Designing a minibinder against TsaE

The target is the tRNA threonylcarbamoyladenosine biosynthesis protein TsaE from Candidatus Wildermuthbacteria.

Target sequence: MKKSIHSSSYKATQRIAKELAQTILKSPKRKGALVLALKGELGAGKTTFVQGLVKGLGIKENVLSPTFLIIKKYKIQDAKYKLQNLYHIDCYRLKSPGELLQLGWKEIIADPNNVVVVEWADHVKSIIPKDAVWLSFFHVRKQPKVRTIVITIPSRGTKL

Starting binder sequence: MRRPSRAERERELRRFLEALFRALGVDDRRLLERQLRAFLAEGDPDFSYERRRNGEAVFIIRAFPR

Computed backbone of the complex, before any changes:
Amino acid sequence: MKKSIHSSSYKATQRIAKELAQTILKSPKRKGALVLALKGELGAGKTTFVQGLVKGLGIKENVLSPTFLIIKKYKIQDAKYKLQNLYHIDCYRLKSPGELLQLGWKEIIADPNNVVVVEWADHVKSIIPKDAVWLSFFHVRKQPKVRTIVITIPSRGTKL
Amino acid sequence: MRRPSRAERERELRRFLEALFRALGVDDRRLLERQLRAFLAEGDPDFSYERRRNGEAVFIIRAFPR
């Protein structure tokens, strides 16, 4: 009973992320990296979503938020896909966008072979690309087992 | 709240997936049909989609325990 209810929410988030990853693998090349900017309260499902995303990209490694390293890179091994790397970035501890810039952010997002997932992206909102896909994660009041994911995809932004 | 029929859920989910694929520039009917079947078989998430006046596509996914 208890396990089933909690597992359903956890599994649903991972399944949604896994399927989104499969769709992303089929998307056409962009001028730069596809950036998935995640925001939401602690425990709202951001890291669970990244775990599903990693699985959907065919990455076999286990995922933990890169709290101390800030940035972790994974290789996408299936050669038939155009995407080559996933960057998992955790901005929880960052004091300013400048810290992420110093870690090579501009080079990472300039490369169309990359998909970049950013946890706590609102901490560095000013440097998130305008064409980023934003994912907001919510608990639902009085329904603690329910999670809402809101995915906002901008209209065609021309990257110049 | 009235529960949608299976046919209503399928139509709404198909509309959602078509819009999401379009927003991401993906044209893969086989993948869309596979995802449609996978989500219908589980029956967990509710899906809705809207387009904002500024052209943003907003996709709302609510994962319920069923």

All structures here are predicted, and every binding outcome is computed from them rather than measured.

The first step changes Ala63 to Ile in the second strand of the starting binder, our initial reference. The alanine makes only a backbone hydrogen bond, with target Arg147. By prediction, the binder with Ile63 should bind more avidly, and it becomes the reference. Isoleucine keeps the bond and reaches Thr13 and Ile16 on the target's helix, probably filling space that a methyl group leaves empty.

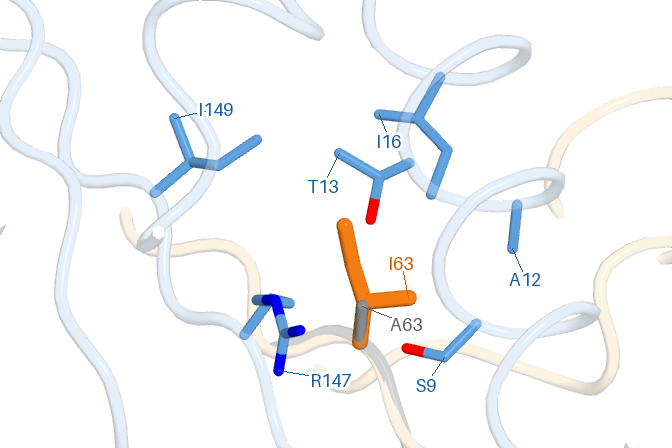
Ala63 to Ile, with the old side chain gray, the new one orange and target residues, including Thr13, Ile16 and Arg147, blue. In every panel, a dashed line is a polar contact in that particular model; some don't hold up in repeat predictions, and the text doesn't count them.

Next comes Phe64 to Lys, at a binder loop position resting against target Val146. This variant will presumably show binding on par with the reference, according to the model, and is set aside. Lysine also lies against Val146, suggesting that its aliphatic stem can stand in for the ring.

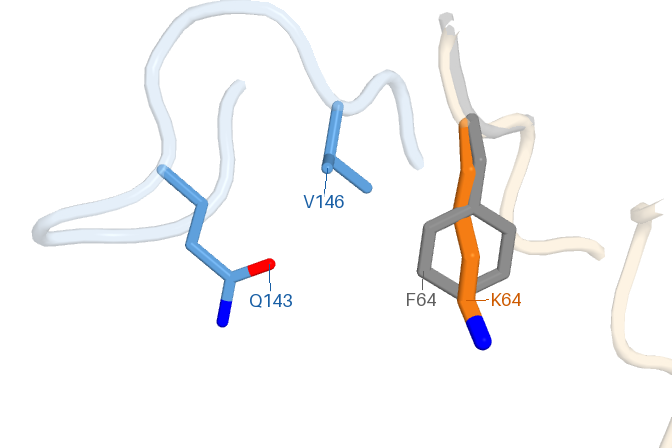
Phe64 to Lys beside target Gln143 and Val146.

In the binder's first helix, Leu24 to Gln replaces a residue that touches target Thr23, Ile24 and Ile153 and hydrogen-bonds through its backbone to target Ser27. The mutant looks like a step backward in predicted binding and is dropped. Glutamine only grazes these residues, probably because a polar amide is a poor partner for the isoleucines.

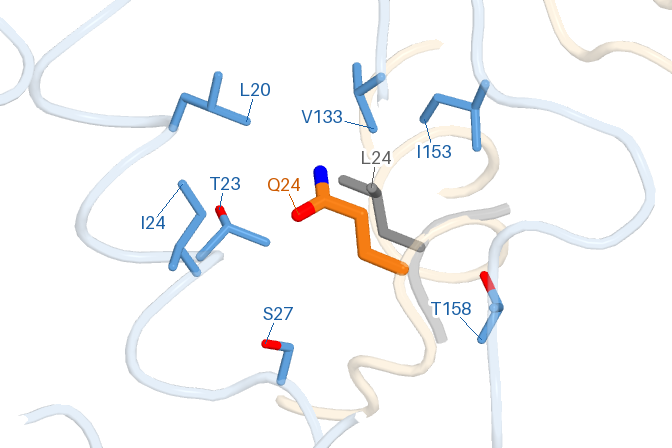
Leu24 to Gln among target Thr23, Ile24, Ser27 and Ile153.

Ile63 to Glu puts a charge where the binder meets target Thr13 and Ile16. Following this substitution, predicted binding is essentially unaltered, and Ile63 stays. Glutamate retains the backbone bond to target Arg147, lies against target Ser9 and Ala12, and hydrogen-bonds to Thr13. These interactions may compensate for the lost packing on Ile16, so two different chemistries can occupy the site.

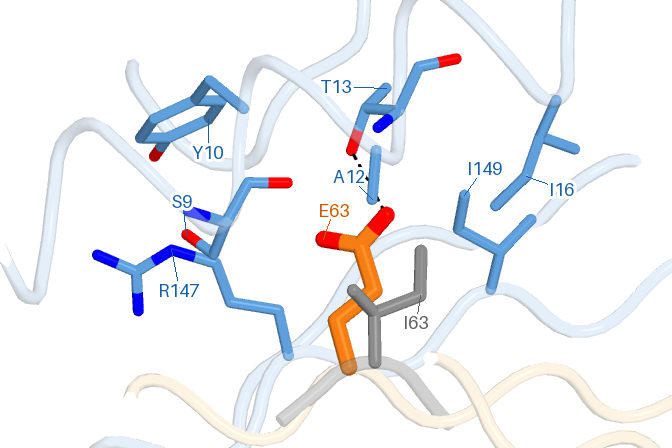
Ile63 to Glu near target Ser9, Ala12, Thr13 and Ile16.

Ala57 to Tyr enlarges a binder strand residue whose backbone pairs with target Ile153. The binder with Tyr57 is expected to bind about as avidly as the reference, which stands. The backbone bond persists and the ring finds no new partner, so the main chain appears to do the work here.

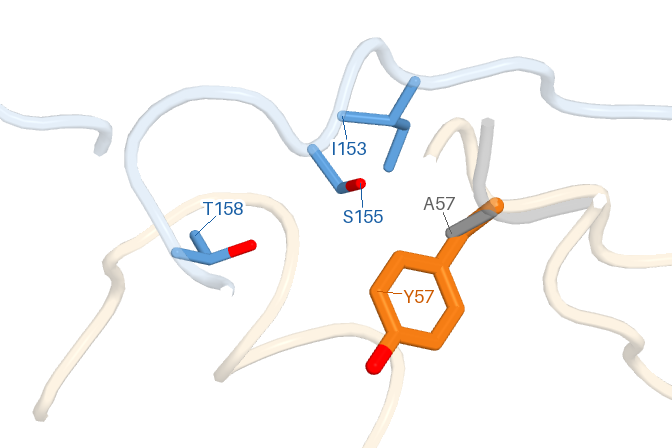
Ala57 to Tyr near target Ile153, Ser155 and Thr158.

The next step combines Asp28 to Asn, Ala38 to Met and Phe59 to Glu. Binder Asp28 forms a salt bridge with target Lys26, Ala38 touches target Glu19, and Phe59 pairs its backbone with target Ile151 while leaning on target Ile153. The variant will presumably show far weaker binding, as modelled, and is discarded. Met38 still touches Glu19, but the salt bridge disappears and Glu59 loses both backbone bond and packing. A carboxylate among isoleucines is a plausible cause, although its share cannot be separated from the others.

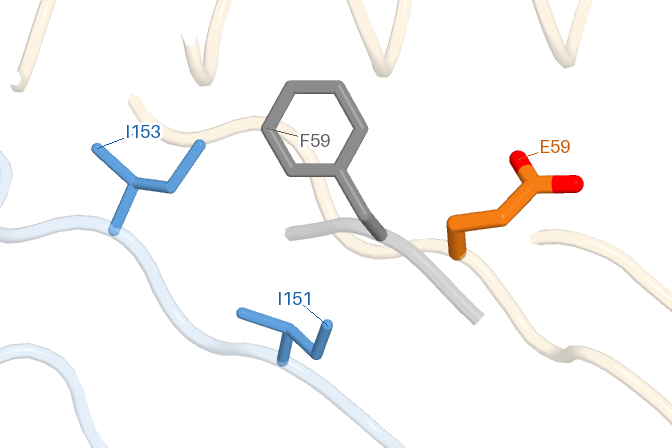
Phe59 to Glu beside target Ile151 and Ile153.

Pro45 to Ile alters a residue in the binder's first strand that contacts target Ile16. The mutant looks like an improvement in predicted binding and becomes the reference, with Ile63 retained. Isoleucine touches the same partner, so the contacts do not explain the gain. It may fit more snugly or stabilize the strand, since beta-branched residues suit strands and proline lacks a backbone amide hydrogen.

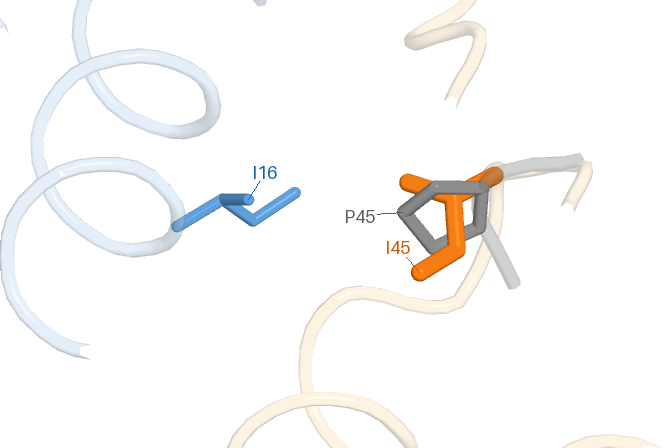
Pro45 to Ile beside target Ile16.

In the binder's second helix, Ala38 to Val enlarges a side chain touching target Glu19. Following the change, computed binding is much the same, and alanine stays. Valine keeps that contact and binder Gln35 gains a hydrogen bond to Glu19, apparently with little net benefit.

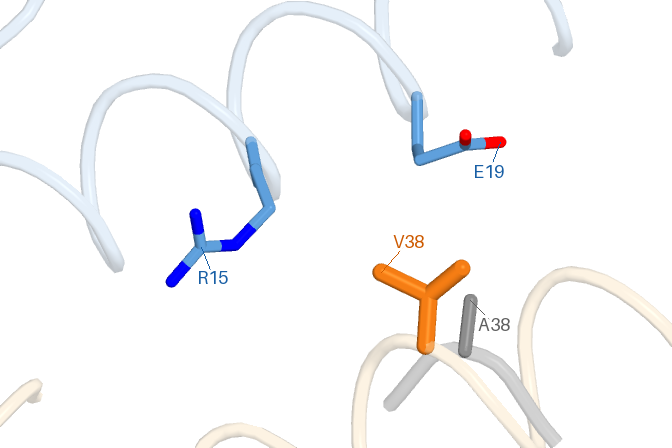
Ala38 to Val near target Arg15 and Glu19.

Ala57 to Val revisits the binder's backbone partner for target Ile153. The binder with Val57 should, by prediction, bind about as avidly as the reference, and is not adopted. Like tyrosine, valine simply preserves the backbone bond, again suggesting that this side chain matters little.

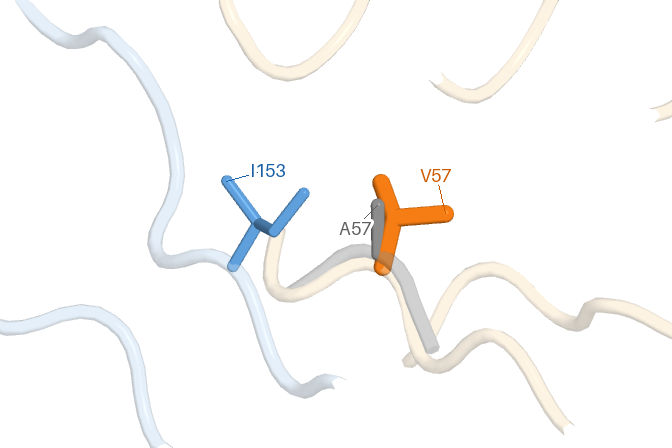
Ala57 to Val beside target Ile153.

Leu20 to Met, Glu42 to Gln and Ile63 to Ala are made together. Binder Leu20 only brushes the target's own Leu20 and Ile153. Binder Glu42 lies against target Ala12, Arg15 and Ile16, forming a salt bridge with the arginine, while Ile63 covers target Thr13 and Ile16. The variant is predicted to show weaker binding than the reference and is dropped. Met20 now contacts target Leu20, Gln42 keeps its packing without the salt bridge, and Ala63 retains only its backbone bond. Reversing the first step probably accounts for some of the decline, and the missing charge may add to it.

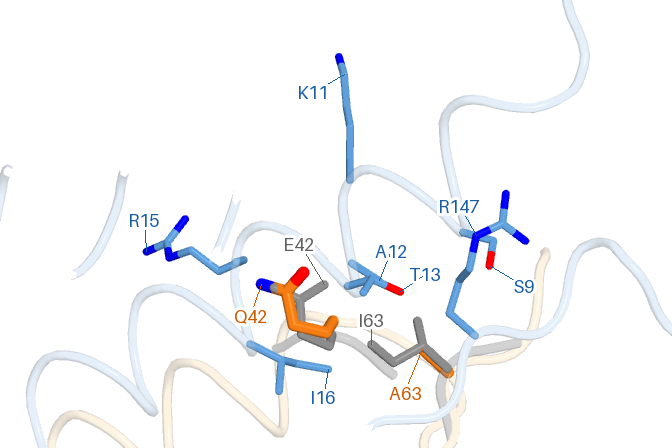
Ile63 to Ala and Glu42 to Gln near target Ala12, Thr13, Arg15 and Ile16.

Phe39 to Tyr adds a hydroxyl to a ring on the binder's second helix that sits against target Ile16, Glu19 and Leu20. In predicted binding the mutant looks like a wash, so Phe39 remains. Tyrosine loses touch with target Leu20 but holds the other partners, suggesting that either ring can cover this stretch of helix.

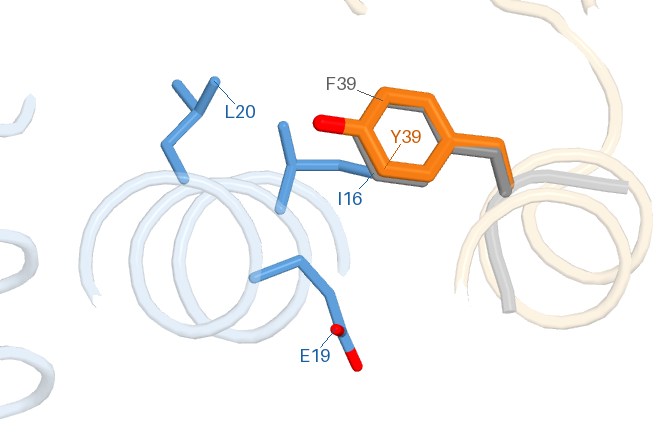
Phe39 to Tyr beside target Ile16, Glu19 and Leu20.

Phe59 to Val shrinks the binder residue that pairs with target Ile151 and leans on target Ile153. Following this substitution, modelled binding is about unchanged, and the reference stands. Valine keeps the backbone bond, although Ile153 loses contact with it and with binder Ala23 and Leu24. New packing from the first helix, including binder Phe16 against Ile151, may make up the difference.

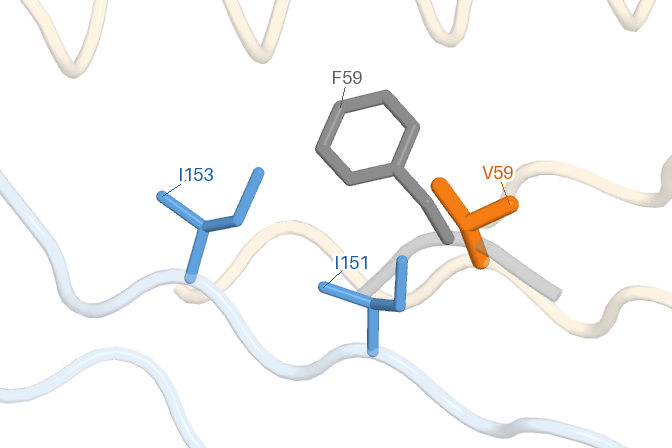
Phe59 to Val beside target Ile151 and Ile153.

Another step joins Ile60 to Val, Ile61 to Val and Arg66 to Gln. Binder Ile60 touches target Val150, Ile61 touches target Ile16 and Leu20 and pairs with target Ile149, and Arg66 only skims target Ile5 and Ser8. This binder is expected to bind more avidly and becomes the reference. The valines preserve those interactions except the one with target Leu20, and Gln66 remains peripheral. Elsewhere, binder Val26 reaches target Ser27, Phe39 reaches target Arg15 and Gln35 gains a hydrogen bond to target Glu19, while binder Leu24 and Ala38 lose some packing. Smaller strand residues may let the binder settle differently, but no single substitution can be credited.

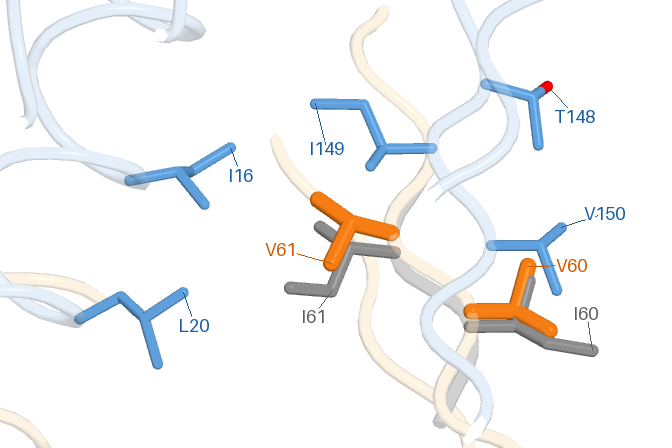
Ile61 to Val and Ile60 to Val near target Ile16, Leu20, Ile149 and Val150.

Ala23 to Gly is then combined with Ala38 to Val and Ala57 to Val. Binder Ala23 touches target Ile153, Ala57 pairs with that residue's backbone, and Ala38 now only grazes target Arg15. The variant will presumably show far weaker binding, as computed, and is discarded. Gly23 scarcely reaches Ile153, whereas Val38 meets target Glu19 and Val57 keeps its bond. Each valine is neutral alone in an earlier reference, so suspicion falls on glycine, which removes a methyl contact and tends to destabilize helices. An effect of the combination remains possible.

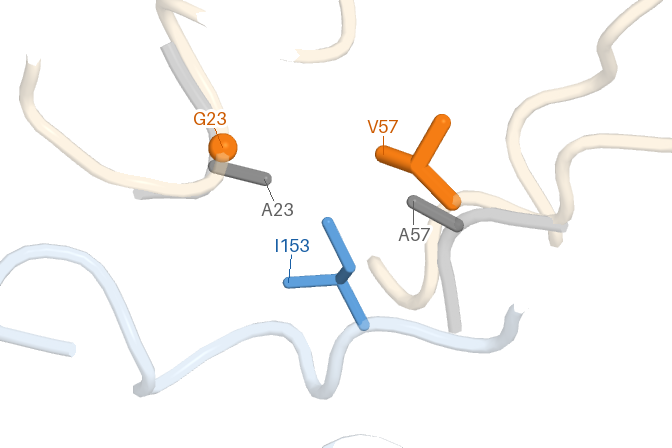
Ala57 to Val and Ala23 to Gly around target Ile153.

Gly25 to Asn, Phe59 to Ile and Ile63 to Glu come next. Binder Gly25 lies near target Pro28, Phe59 covers target Ile151 and Ile153, and Ile63 touches target Ala12, Thr13 and Ile16. The mutant looks like a large step backward in predicted binding and is dropped. Asn25 meets Pro28, but Ile59 and binder Leu24 lose Ile153. Glu63 gives up Ile16 and hydrogen-bonds to the Thr13 backbone. Since Glu63 and a smaller residue at 59 are each tolerated earlier, the cause is uncertain. The losses may compound, or the loop may need a conformation that favors glycine.

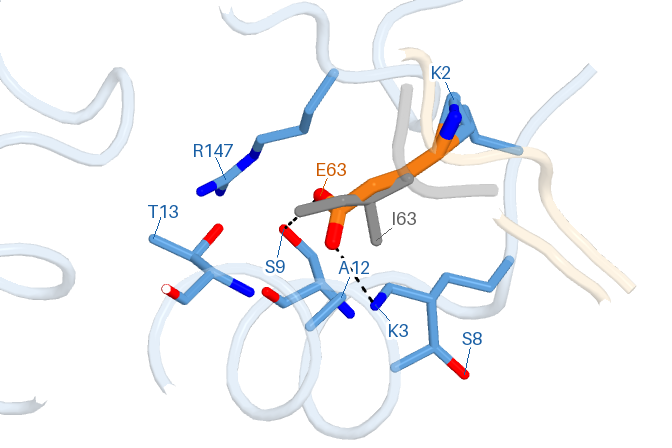
Ile63 to Glu near target Ser9, Ala12, Thr13 and Arg147.

Glu56 to Phe replaces a binder strand residue lying against target Thr152. Following the substitution, predicted binding is reduced, and Glu56 stays. The ring touches both Thr152 and target Pro154, and binder Leu24 regains some packing. However, binder Leu31, Phe59 and Val61 lose their packing with target Gln22, Ile151 and Ile16, respectively. A local gain may thus come at the cost of the wider fit.

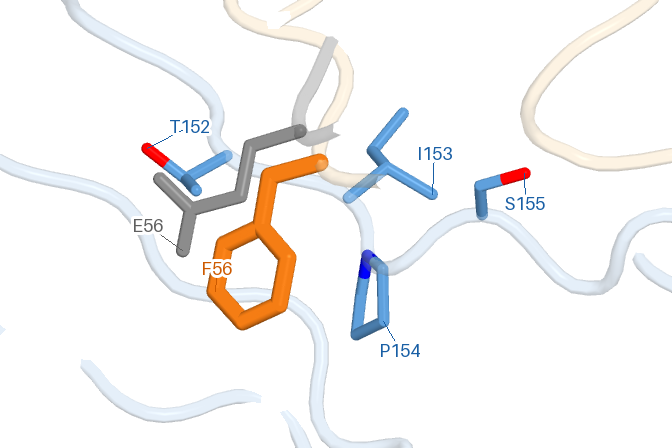
Glu56 to Phe beside target Thr152, Ile153 and Pro154.

The best design overall carries Pro45 to Ile, Ile60 to Val, Ile61 to Val, Ala63 to Ile and Arg66 to Gln. It is predicted to bind far better than the starting binder, and its interface is modelled with confidence.

Final binder sequence: MRRPSRAERERELRRFLEALFRALGVDDRRLLERQLRAFLAEGDIDFSYERRRNGEAVFVVRIFPQ

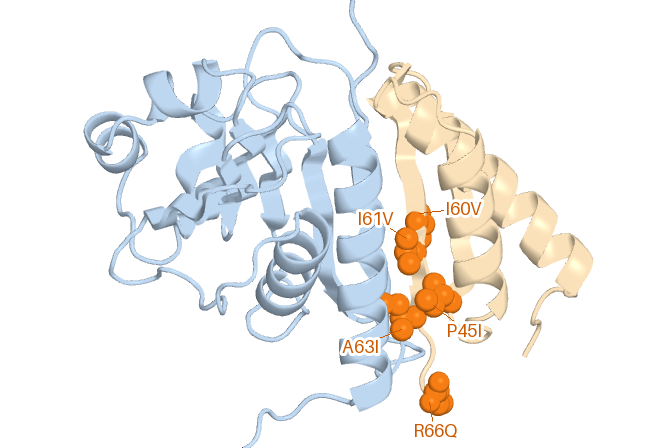
The final complex, with the target pale blue, the binder pale orange and side chains that differ from the start as orange spheres.

The predictions favor a binder strand whose residues 57, 59, 61 and 63 pair by backbone with target Ile153, Ile151, Ile149 and Arg147. Around target Ile16 they favor a nonpolar cluster from the binder: an aromatic ring at 39, isoleucine at 45, valine at 61 and a side chain larger than alanine at 63, where glutamate matches isoleucine as a single substitution. Near target Ile153 they favor keeping binder Ala23, Leu24 and a hydrophobic residue at 59. Polar contacts complete the modelled interface, with binder Asp28 bridging to target Lys26, and binder Arg34 and Gln35 engaging target Glu19.

Binder positions 38, 57 and 64 tolerate the single substitutions tried. The predictions disfavor glutamine at 24 and phenylalanine at 56. With less certainty, because these changes appear only in combinations, they also argue against glycine at 23, replacing Gly25, placing a charge at 59, and removing the charges at 28 and 42.